The starting design is a nanobody of 125 residues, directed against a surface-adhesin protein E-like domain-containing protein from Pseudomonadota. It has no well-defined position on this target. All structures and effects on binding described here come from computation, and none has been measured.

The target sequence, which may be a single domain of the protein, is: MNKLITVILGLLLSSACYASGNWVKIMENEDAVLFLDKDSITQTQVEHVKRAELIFNNKKNAYSTVTVYEINCKSKQDHRVKISDYEKADAQGKLLGSQVINEPLEPADQRAVDLICH

The starting nanobody sequence is: QVQLVESGGGSVQAGGSLRLSCVASGDTFSTRTMGWFRQAPGKEREGVAALLIVLGSTYYADSVKGRFTVSLDNAKNTVYLQMNSLKPEDTALYYCAAALSMDIFLVFLNRADYWGQGTQVTVSA

Co-folded model of the target and the binder:
């Protein structure tokens, strides 16, 4: 038991140093890339409403933004709930700041709907 | 809440210059990005320039690179757009915008959090 737990933990730490997790690319251009973290997808207490995290990486500067979205899978509308800015790509480094957001729903990106709303 | 007020628009001959100003007021310490958009008659609104407040990095649409410069005066909560070598195709209603995110991709794609009312720029041939 103890040896198996230690080995499993060691392997997980090695993988965490390497991978961005279970992230799917939503958009990319020469300046930036936007990922959906599939492991962040959760059902909220509101019917049809799921929560997910998108990660924005800037290619010209080493910084990133994690945005928490809530998406209504019936109406196919979303809004941002929280934004967190990080010093390095892939949500790494020092947290530069975060803000809770209250904004109206708007039409969601269809790629995000397809990935979040099974 | 953030309020944005643009000024400095007007008419100019092709090859001329204009400087737009946008004064921000309200809860401005929460903003991370400020930028400029424009909308010509019959066209969709498009991003022109953006500035990351904390990092000072600037971004421009290809159509304005080398001609336009965005800058910030933190003491005055004012962002500027210096427009040089103006062309008739630069004629548009110019909007100041602010965002709570450093995600210039979404901000530049017309998803800014606060918008001004716009200032008209007209460039004669």
């Amino acid at each position: 038991m103890n040896k198996l737990i230690t080995v499993i933990l060691g392997l997980l730490l090695s993988s965490a140093c390497y991978a961005s997790g279970n992230w799917v690319k939503i958009m990319e251009n020469e300046d930036a890339v936007l990922f959906l973290d599939k492991d962040s997808i959760t059902q909220t207490q509101v019917e049809h409403v799921k929560r997910a995290e998108l990660i924005f990486n800037n290619k010209k500067n080493a910084y990133s933004t994690v945005t928490v979205y809530e998406i209504n899978c019936k109406s196919k509308q979303d809004h941002r709930v929280k934004i967190s800015d990080y010093e390095k790509a892939d949500a790494q480094g020092k947290l530069l700041g975060s803000q809770v957001i209250n904004e109206p729903l708007e039409p969601a990106d269809q790629r995000a709907v397809d990935l979040i709303c099974h | 809440q953030v309020q944005l007020v643009e000024s400095g628009g007007g008419s100019v001959q092709a090859g001329g210059s204009l400087r737009l100003s946008c004064v921000a007021s309200g809860d401005t310490f929460s903003t991370r990005t400020m930028g400029w958009f424009r909308q010509a008659p019959g066209k969709e609104r498009e991003g022109v320039a953006a500035l990351l407040i904390v990092l000072g990095s600037t971004y421009y649409a290809d159509s304005v690179k080398g001609r336009f410069t965005v800058s910030l005066d933190n003491a005055k909560n004012t962002v500027y757009l210096q427009m040089n070598s103006l062309k008739p195709e630069d004629t548009a209603l110019y909007y100041c915008a602010a965002a709570l995110s450093m995600d210039i991709f979404l901000v530049f794609l017309n998803r800014a959090d606060y918008w001004g009312q716009g200032t008209q720029v007209t460039v004669s041939a």

Residues are numbered sequentially along each chain, without an antibody numbering scheme. Every mutation is in the nanobody, whose binding loops are CDR1, CDR2 and CDR3.

The first design carries L55Y in CDR2, where the unsettled pose leaves Leu55 with no identifiable partner. Predicted binding is improved. Tyr55 rests against the target's Asn61 and Tyr63, and its broad ring probably gives the loop a surface on which to settle. Tyr55 is carried forward.

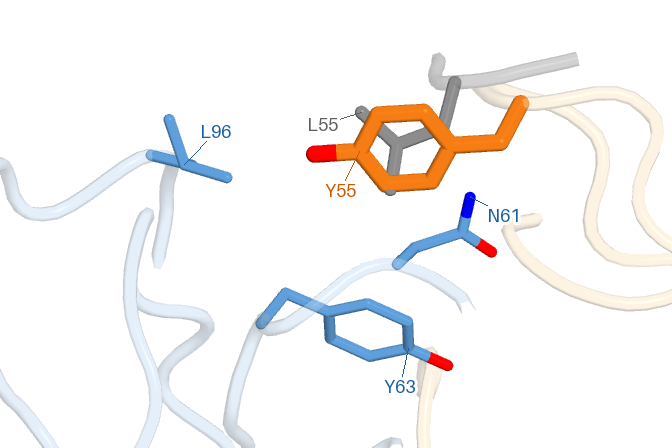
L55Y is shown with the old side chain in gray, the new one in orange, and the target's Asn61, Tyr63 and Leu96 in blue. Dashes in these pictures mark polar contacts in a single prediction; some don't hold up in repeat predictions, and the text doesn't count them.

Y55V exchanges that ring, which lies on the target's Asn61 and Tyr63, for a small branched side chain. The design ranks far worse, and the nanobody again lacks a reliable pose. Valine is hydrophobic but probably too short to cover the same surface, so tyrosine stays.

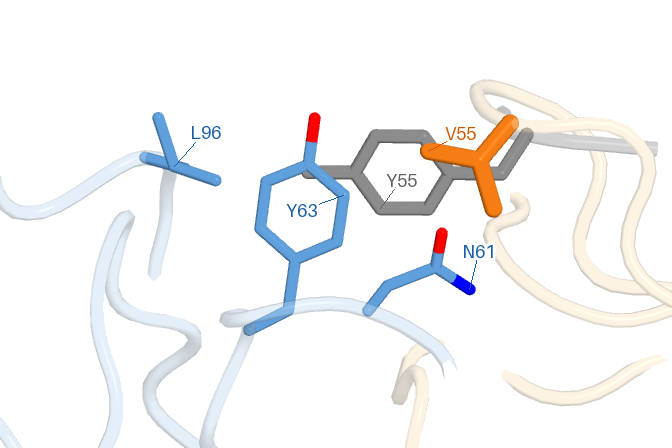
Y55V is shown beside the target's Asn61, Tyr63 and Leu96.

T58W and Y59W are made together in CDR2. The backbone of Thr58 hydrogen bonds to the target's Lys60, while Tyr59 lies against the target's Asp31 and Lys60 and hydrogen bonds to its Asn58. Predicted binding is greatly reduced, and no dependable pose remains. Two tryptophans may crowd this polar patch, although their effects cannot be separated. Neither is kept.

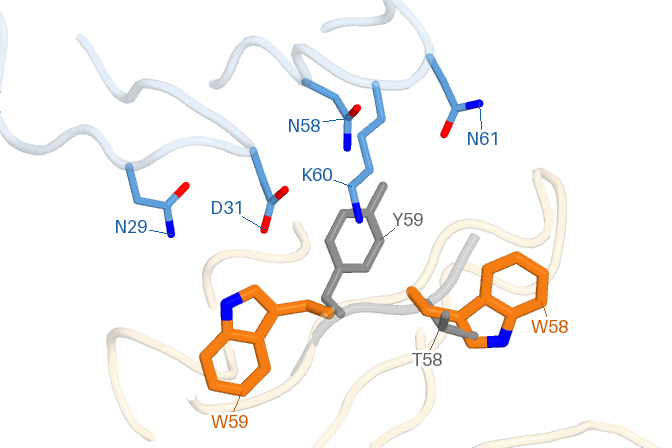
T58W and Y59W are laid onto the earlier pose, near the target's Asn29, Asp31, Asn58, Lys60 and Asn61.

Nearby, S57V replaces a serine that hydrogen bonds to the target's Asn61. This design ranks far below the best design so far, and its placement becomes uncertain. Valine has no hydroxyl and adds a branch, so either a lost hydrogen bond or crowding could be responsible. Ser57 remains.

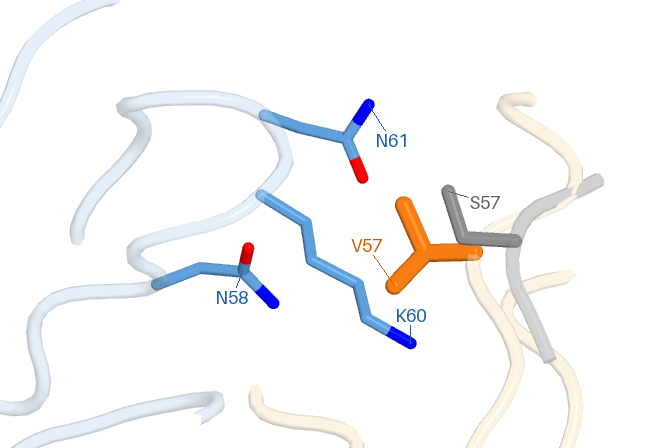
S57V is laid onto the earlier pose, near the target's Asn58, Lys60 and Asn61.

L52V shortens a CDR2 side chain that leans on the target's Tyr63. The result is improved predicted binding. Val52 only grazes Tyr63, but the nanobody's Leu100, in CDR3, now packs against the target's Gln99. Giving up some bulk may let the neighboring loops settle more comfortably. Val52 joins Tyr55 in the best design so far.

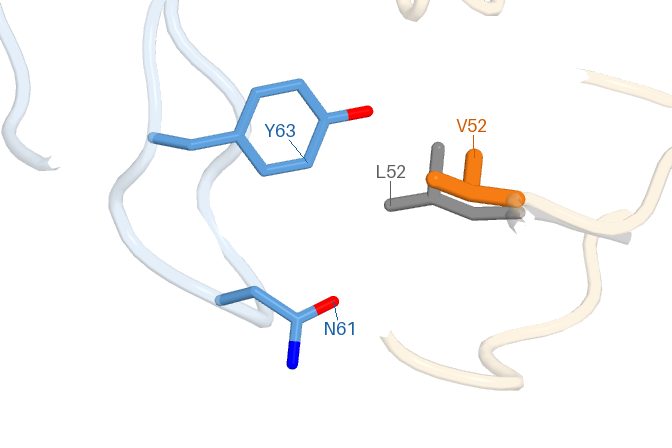
L52V is shown with the target's Asn61 and Tyr63.

The next design combines L106E and L109E in CDR3, where neither leucine has a lasting contact with the target. It ranks better. The nanobody's Glu106 forms a salt bridge with the target's Arg80 and a hydrogen bond to its Tyr69, while Glu109 lies against the target's Met27. Elsewhere, the nanobody's Leu100 and Ser101 lose their packing on the target's Gln99 and Ile83, and its Arg111 loses a salt bridge to the target's own Glu106. The new charge pair is a plausible source of the gain, but neither mutation is tested alone. Both are carried forward.

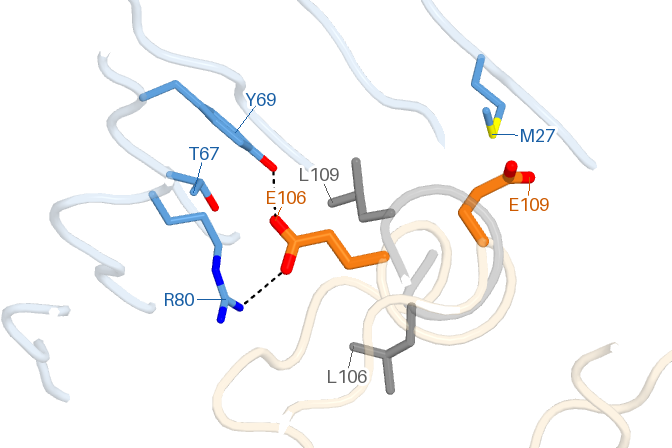
L106E and L109E are shown with the target's Met27, Thr67, Tyr69 and Arg80.

F105W enlarges a CDR3 ring that nestles among the target's Met27, Glu28, Asn29, Ala32, Val33, Leu34 and Phe56. Predicted binding is sharply reduced. Trp105 touches the same residues, and the nanobody's Leu100, Ser101 and Met102 even gain packing on the target's Gln99, Ile83 and Leu96, respectively. The contacts alone do not explain the loss, though the larger ring may fit this hollow with strain. Phe105 is retained.

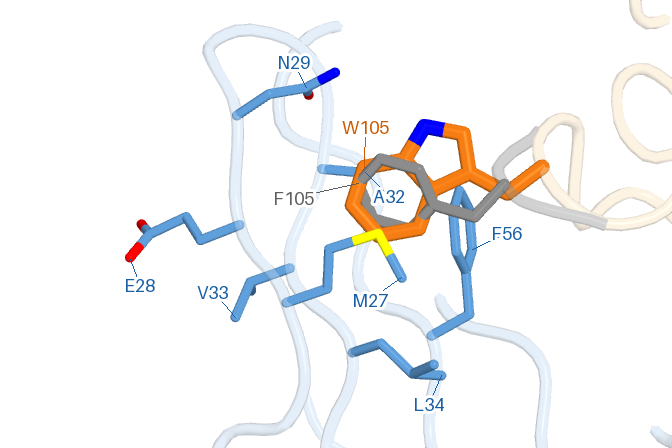
F105W is shown among the target's Met27, Glu28, Asn29, Ala32, Val33, Leu34 and Phe56.

F105M puts a flexible chain in place of the same ring, in the hollow between the target's Met27 and Phe56. The design ranks worse, though by less than with tryptophan. Met105 still reaches the target's Met27, Ala32, Val33 and Phe56, but misses Glu28, Asn29 and Leu34. New packing by the nanobody's Leu100 on the target's Gln99 and Ile101, and by Ser101 on its Ile83, does not compensate. The site seems to suit the size and flat shape of phenylalanine, which stays.

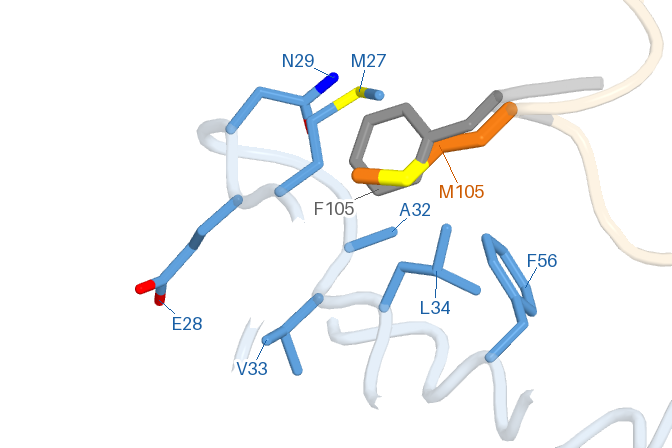
F105M is shown among the target's Met27, Glu28, Asn29, Ala32, Val33, Leu34 and Phe56.

Back in CDR2, Y55H swaps the tyrosine on the target's Asn61 and Tyr63 for another aromatic residue. A large reduction in predicted binding follows. His55 keeps both partners, so the difference may lie in how well its smaller, more polar ring covers them. The mutation is discarded.

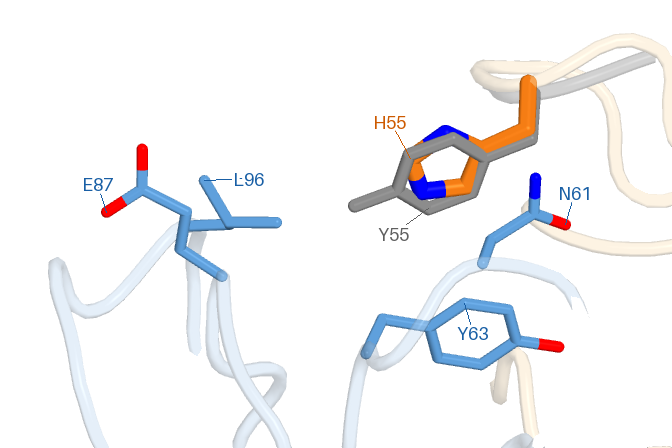
Y55H is shown near the target's Asn61, Tyr63, Glu87 and Leu96.

Y55R offers the target's Asn61 and Tyr63 a long, positively charged side chain in place of the tyrosine. It ranks far worse, and the complex has no well-defined arrangement. Length evidently cannot substitute for a broad, rigid, neutral ring, and Tyr55 is kept.

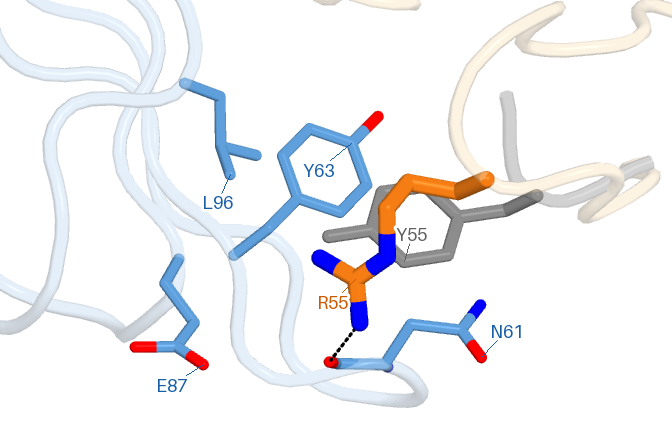
Y55R is shown near the target's Asn61, Tyr63, Glu87 and Leu96.

In CDR1, R32D reverses the charge of an arginine that forms a salt bridge with the target's Asp85. Predicted binding is much reduced. Asp32 now places a negative charge close to that same acid, which probably turns attraction into repulsion. Arg32 stays in place.

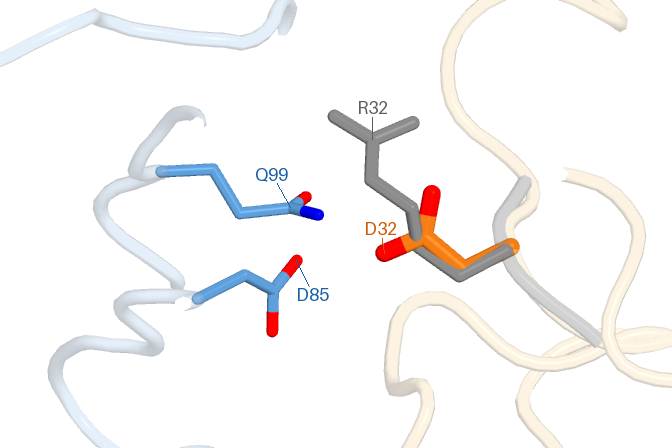
R32D is shown with the target's Asp85 and Gln99.

Another design pairs V54R in CDR2 with E109N in CDR3. Val54 has no persistent target contact, and Glu109 lies against the target's Met27. Together the mutations improve predicted binding. Arg54 reaches the target's Leu96, while Asn109 makes no regular contact. The nanobody's Ser101 regains the target's Ile83, and its Glu106 loses the hydrogen bond to the target's Tyr69. The gain could come from arginine's long hydrocarbon segment resting on leucine, from removing a charge near an acidic stretch of the target, or from both. This becomes the best design so far.

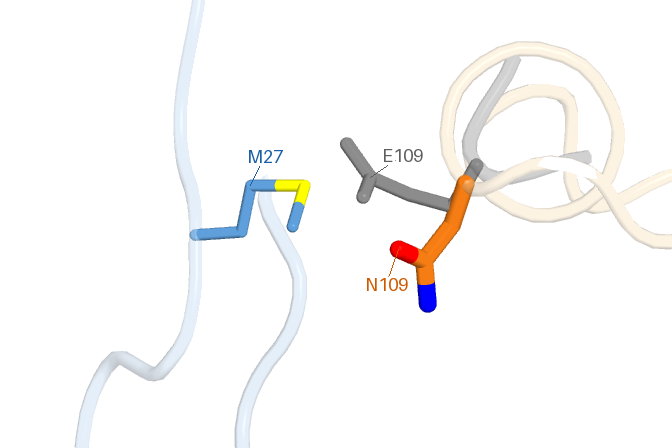
E109N is shown beside the target's Met27.

R54Y then replaces the arginine lying on the target's Leu96 with an aromatic residue. Predicted binding is essentially unchanged. Tyr54 also packs against Leu96, and the nanobody's Arg111 comes near the like charge of the target's Arg80. Position 54 appears not to need a positive charge, since either large side chain reaches the leucine. Arg54 is kept.

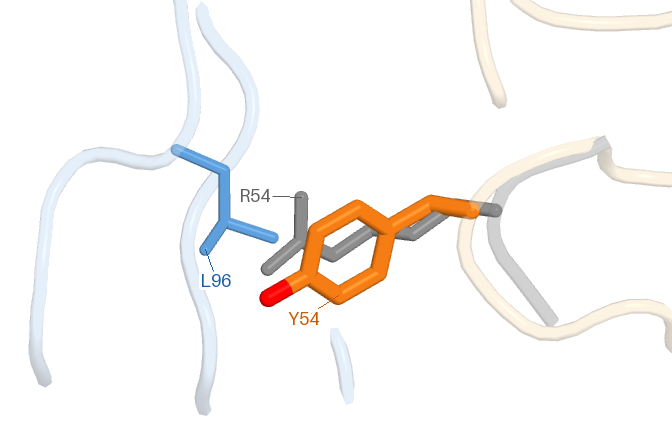
R54Y is shown beside the target's Leu96.

D103Y introduces a ring where a small CDR3 aspartate touches the target's Phe56. The design ranks far worse. Tyr103 still meets Phe56, but the pose shifts. The nanobody's Ser30 and Leu100 lose their backbone hydrogen bonds to the target's Gln99, Phe105 leaves the target's Met27, and the nanobody's Glu106 approaches the negatively charged target residue Asp31. A new backbone hydrogen bond from Met102 to the target's Asp85, and packing of Phe108 on its Leu34, do not make up for this. The ring probably needs more room than is available, and it is not adopted.

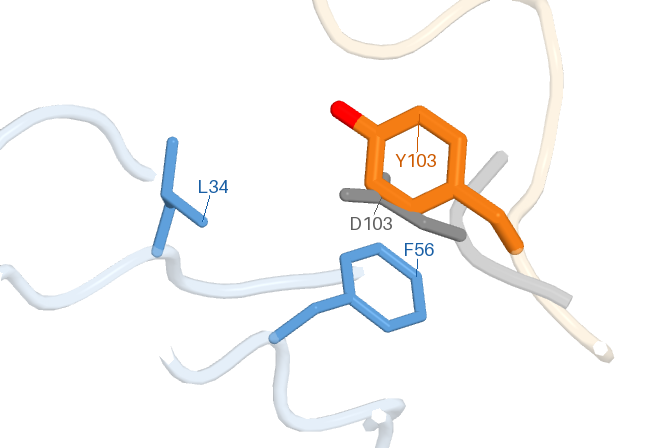
D103Y is shown with the target's Leu34 and Phe56.

D103N removes the charge of the same aspartate beside the target's Phe56 while preserving its size. The design ranks about level with the best design so far. Asn103 maintains the contact, and the nanobody's Arg111 again comes close to the target's Arg80. Compared with the tyrosine result, this suggests that compactness matters more here than charge. Asp103 remains.

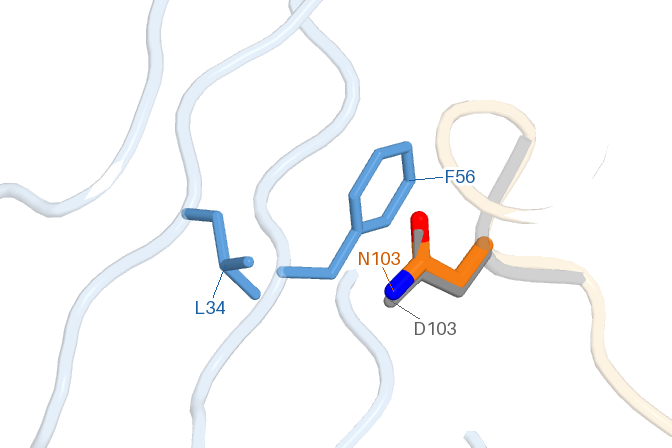
D103N is shown with the target's Leu34 and Phe56.

M102Y alters a CDR3 residue that packs against the target's Tyr63 and Asp85 and hydrogen bonds to Tyr63 through its backbone. Predicted binding is strongly reduced. Tyr102 preserves all these interactions, and the nanobody's Glu106 recovers its hydrogen bond to the target's Tyr69, so the contacts offer no clear explanation. A rigid ring may simply fit less well than the adaptable methionine, which is retained.

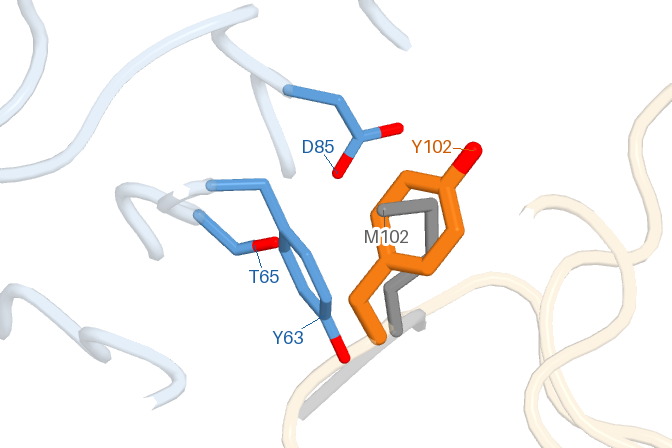
M102Y is shown with the target's Tyr63, Thr65 and Asp85.

Y55L and I104T are combined in one design. Tyr55 covers the target's Asn61 and Tyr63, and Ile104, in CDR3, rests on its Phe56. The pair ranks far worse. Leu55 keeps both partners, whereas Thr104 only brushes the target's Phe56 and Tyr63. Leucine already ranked below tyrosine in the starting design, so the loss cannot be assigned to threonine alone. Both mutations are dropped.

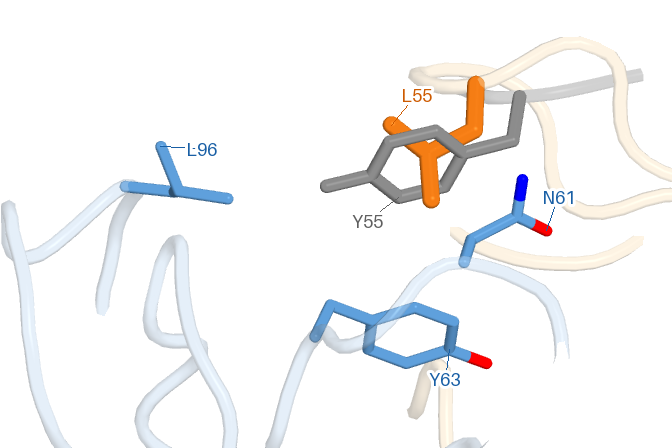
Y55L is shown near the target's Asn61, Tyr63 and Leu96.

I104N changes only the isoleucine that rests on the target's Phe56. Predicted binding is greatly reduced, and the nanobody can no longer be placed with confidence. A polar amide is probably a poor substitute for hydrocarbon against this aromatic ring, which also fits the threonine result. Ile104 stays.

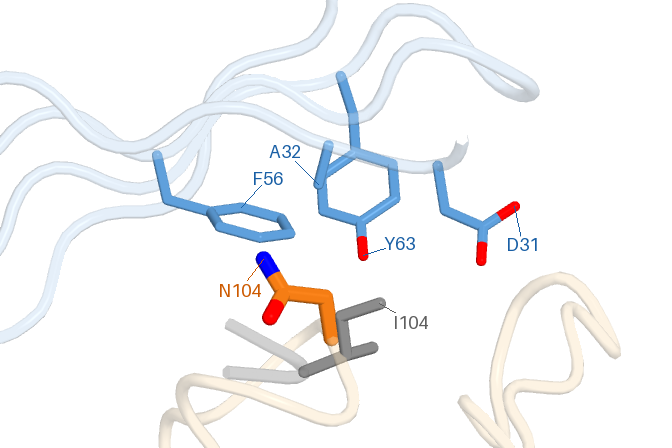
I104N is laid onto the earlier pose, near the target's Asp31, Ala32, Phe56 and Tyr63.

The best design overall is the one that introduced V54R and E109N. Relative to the start, it carries L52V, V54R, L55Y, L106E and L109N. It ranks far better than the starting design and has a confidently predicted interface.

Its sequence is: QVQLVESGGGSVQAGGSLRLSCVASGDTFSTRTMGWFRQAPGKEREGVAALVIRYGSTYYADSVKGRFTVSLDNAKNTVYLQMNSLKPEDTALYYCAAALSMDIFEVFNNRADYWGQGTQVTVSA

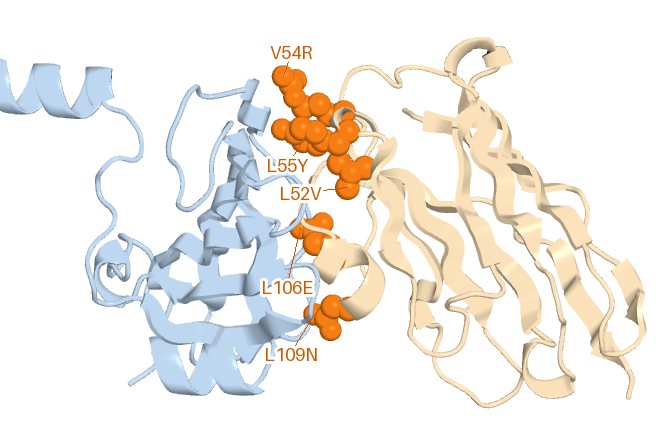
The final complex is shown with the target in pale blue, the nanobody in pale orange, and the side chains that differ from the start as orange spheres.

The predictions favor a closely fitted CDR3 laid across the target's strands. Its core is phenylalanine at 105, in the hollow that includes the target's Met27, Ala32, Leu34 and Phe56, with hydrophobic isoleucine at 104 against Phe56. Position 103 suits a compact aspartate or asparagine, and position 102 suits methionine against the target's Tyr63 and Asp85.

In CDR2, they favor tyrosine at 55 over the target's Asn61 and Tyr63, and valine over leucine at 52. Arginine and tyrosine serve about equally at 54, beside the target's Leu96. Ser57 and Tyr59 supply hydrogen bonds to the target's Asn61 and Asn58, while the backbones of the nanobody's Ser30 and Leu100 hold its Gln99.

Around this core, the modelled interface pairs opposite charges. The nanobody's Arg32 meets the target's Asp85, its Glu106 and Asp113 meet the target's Arg80, its framework Lys65 meets the target's Glu30, and its Arg111 meets the target's Glu106. Of these nanobody residues, only Arg32 is tested by a single mutation, and Asp113 also lies near the like charge of the target's Glu103.

The predictions disfavor an acid at 32, valine at 57, paired tryptophans at 58 and 59, tyrosine at 102 or 103, a polar residue at 104, and every replacement tried for Tyr55 or Phe105. On this target, they reward a side chain's shape and fit more consistently than added bulk or extra contacts.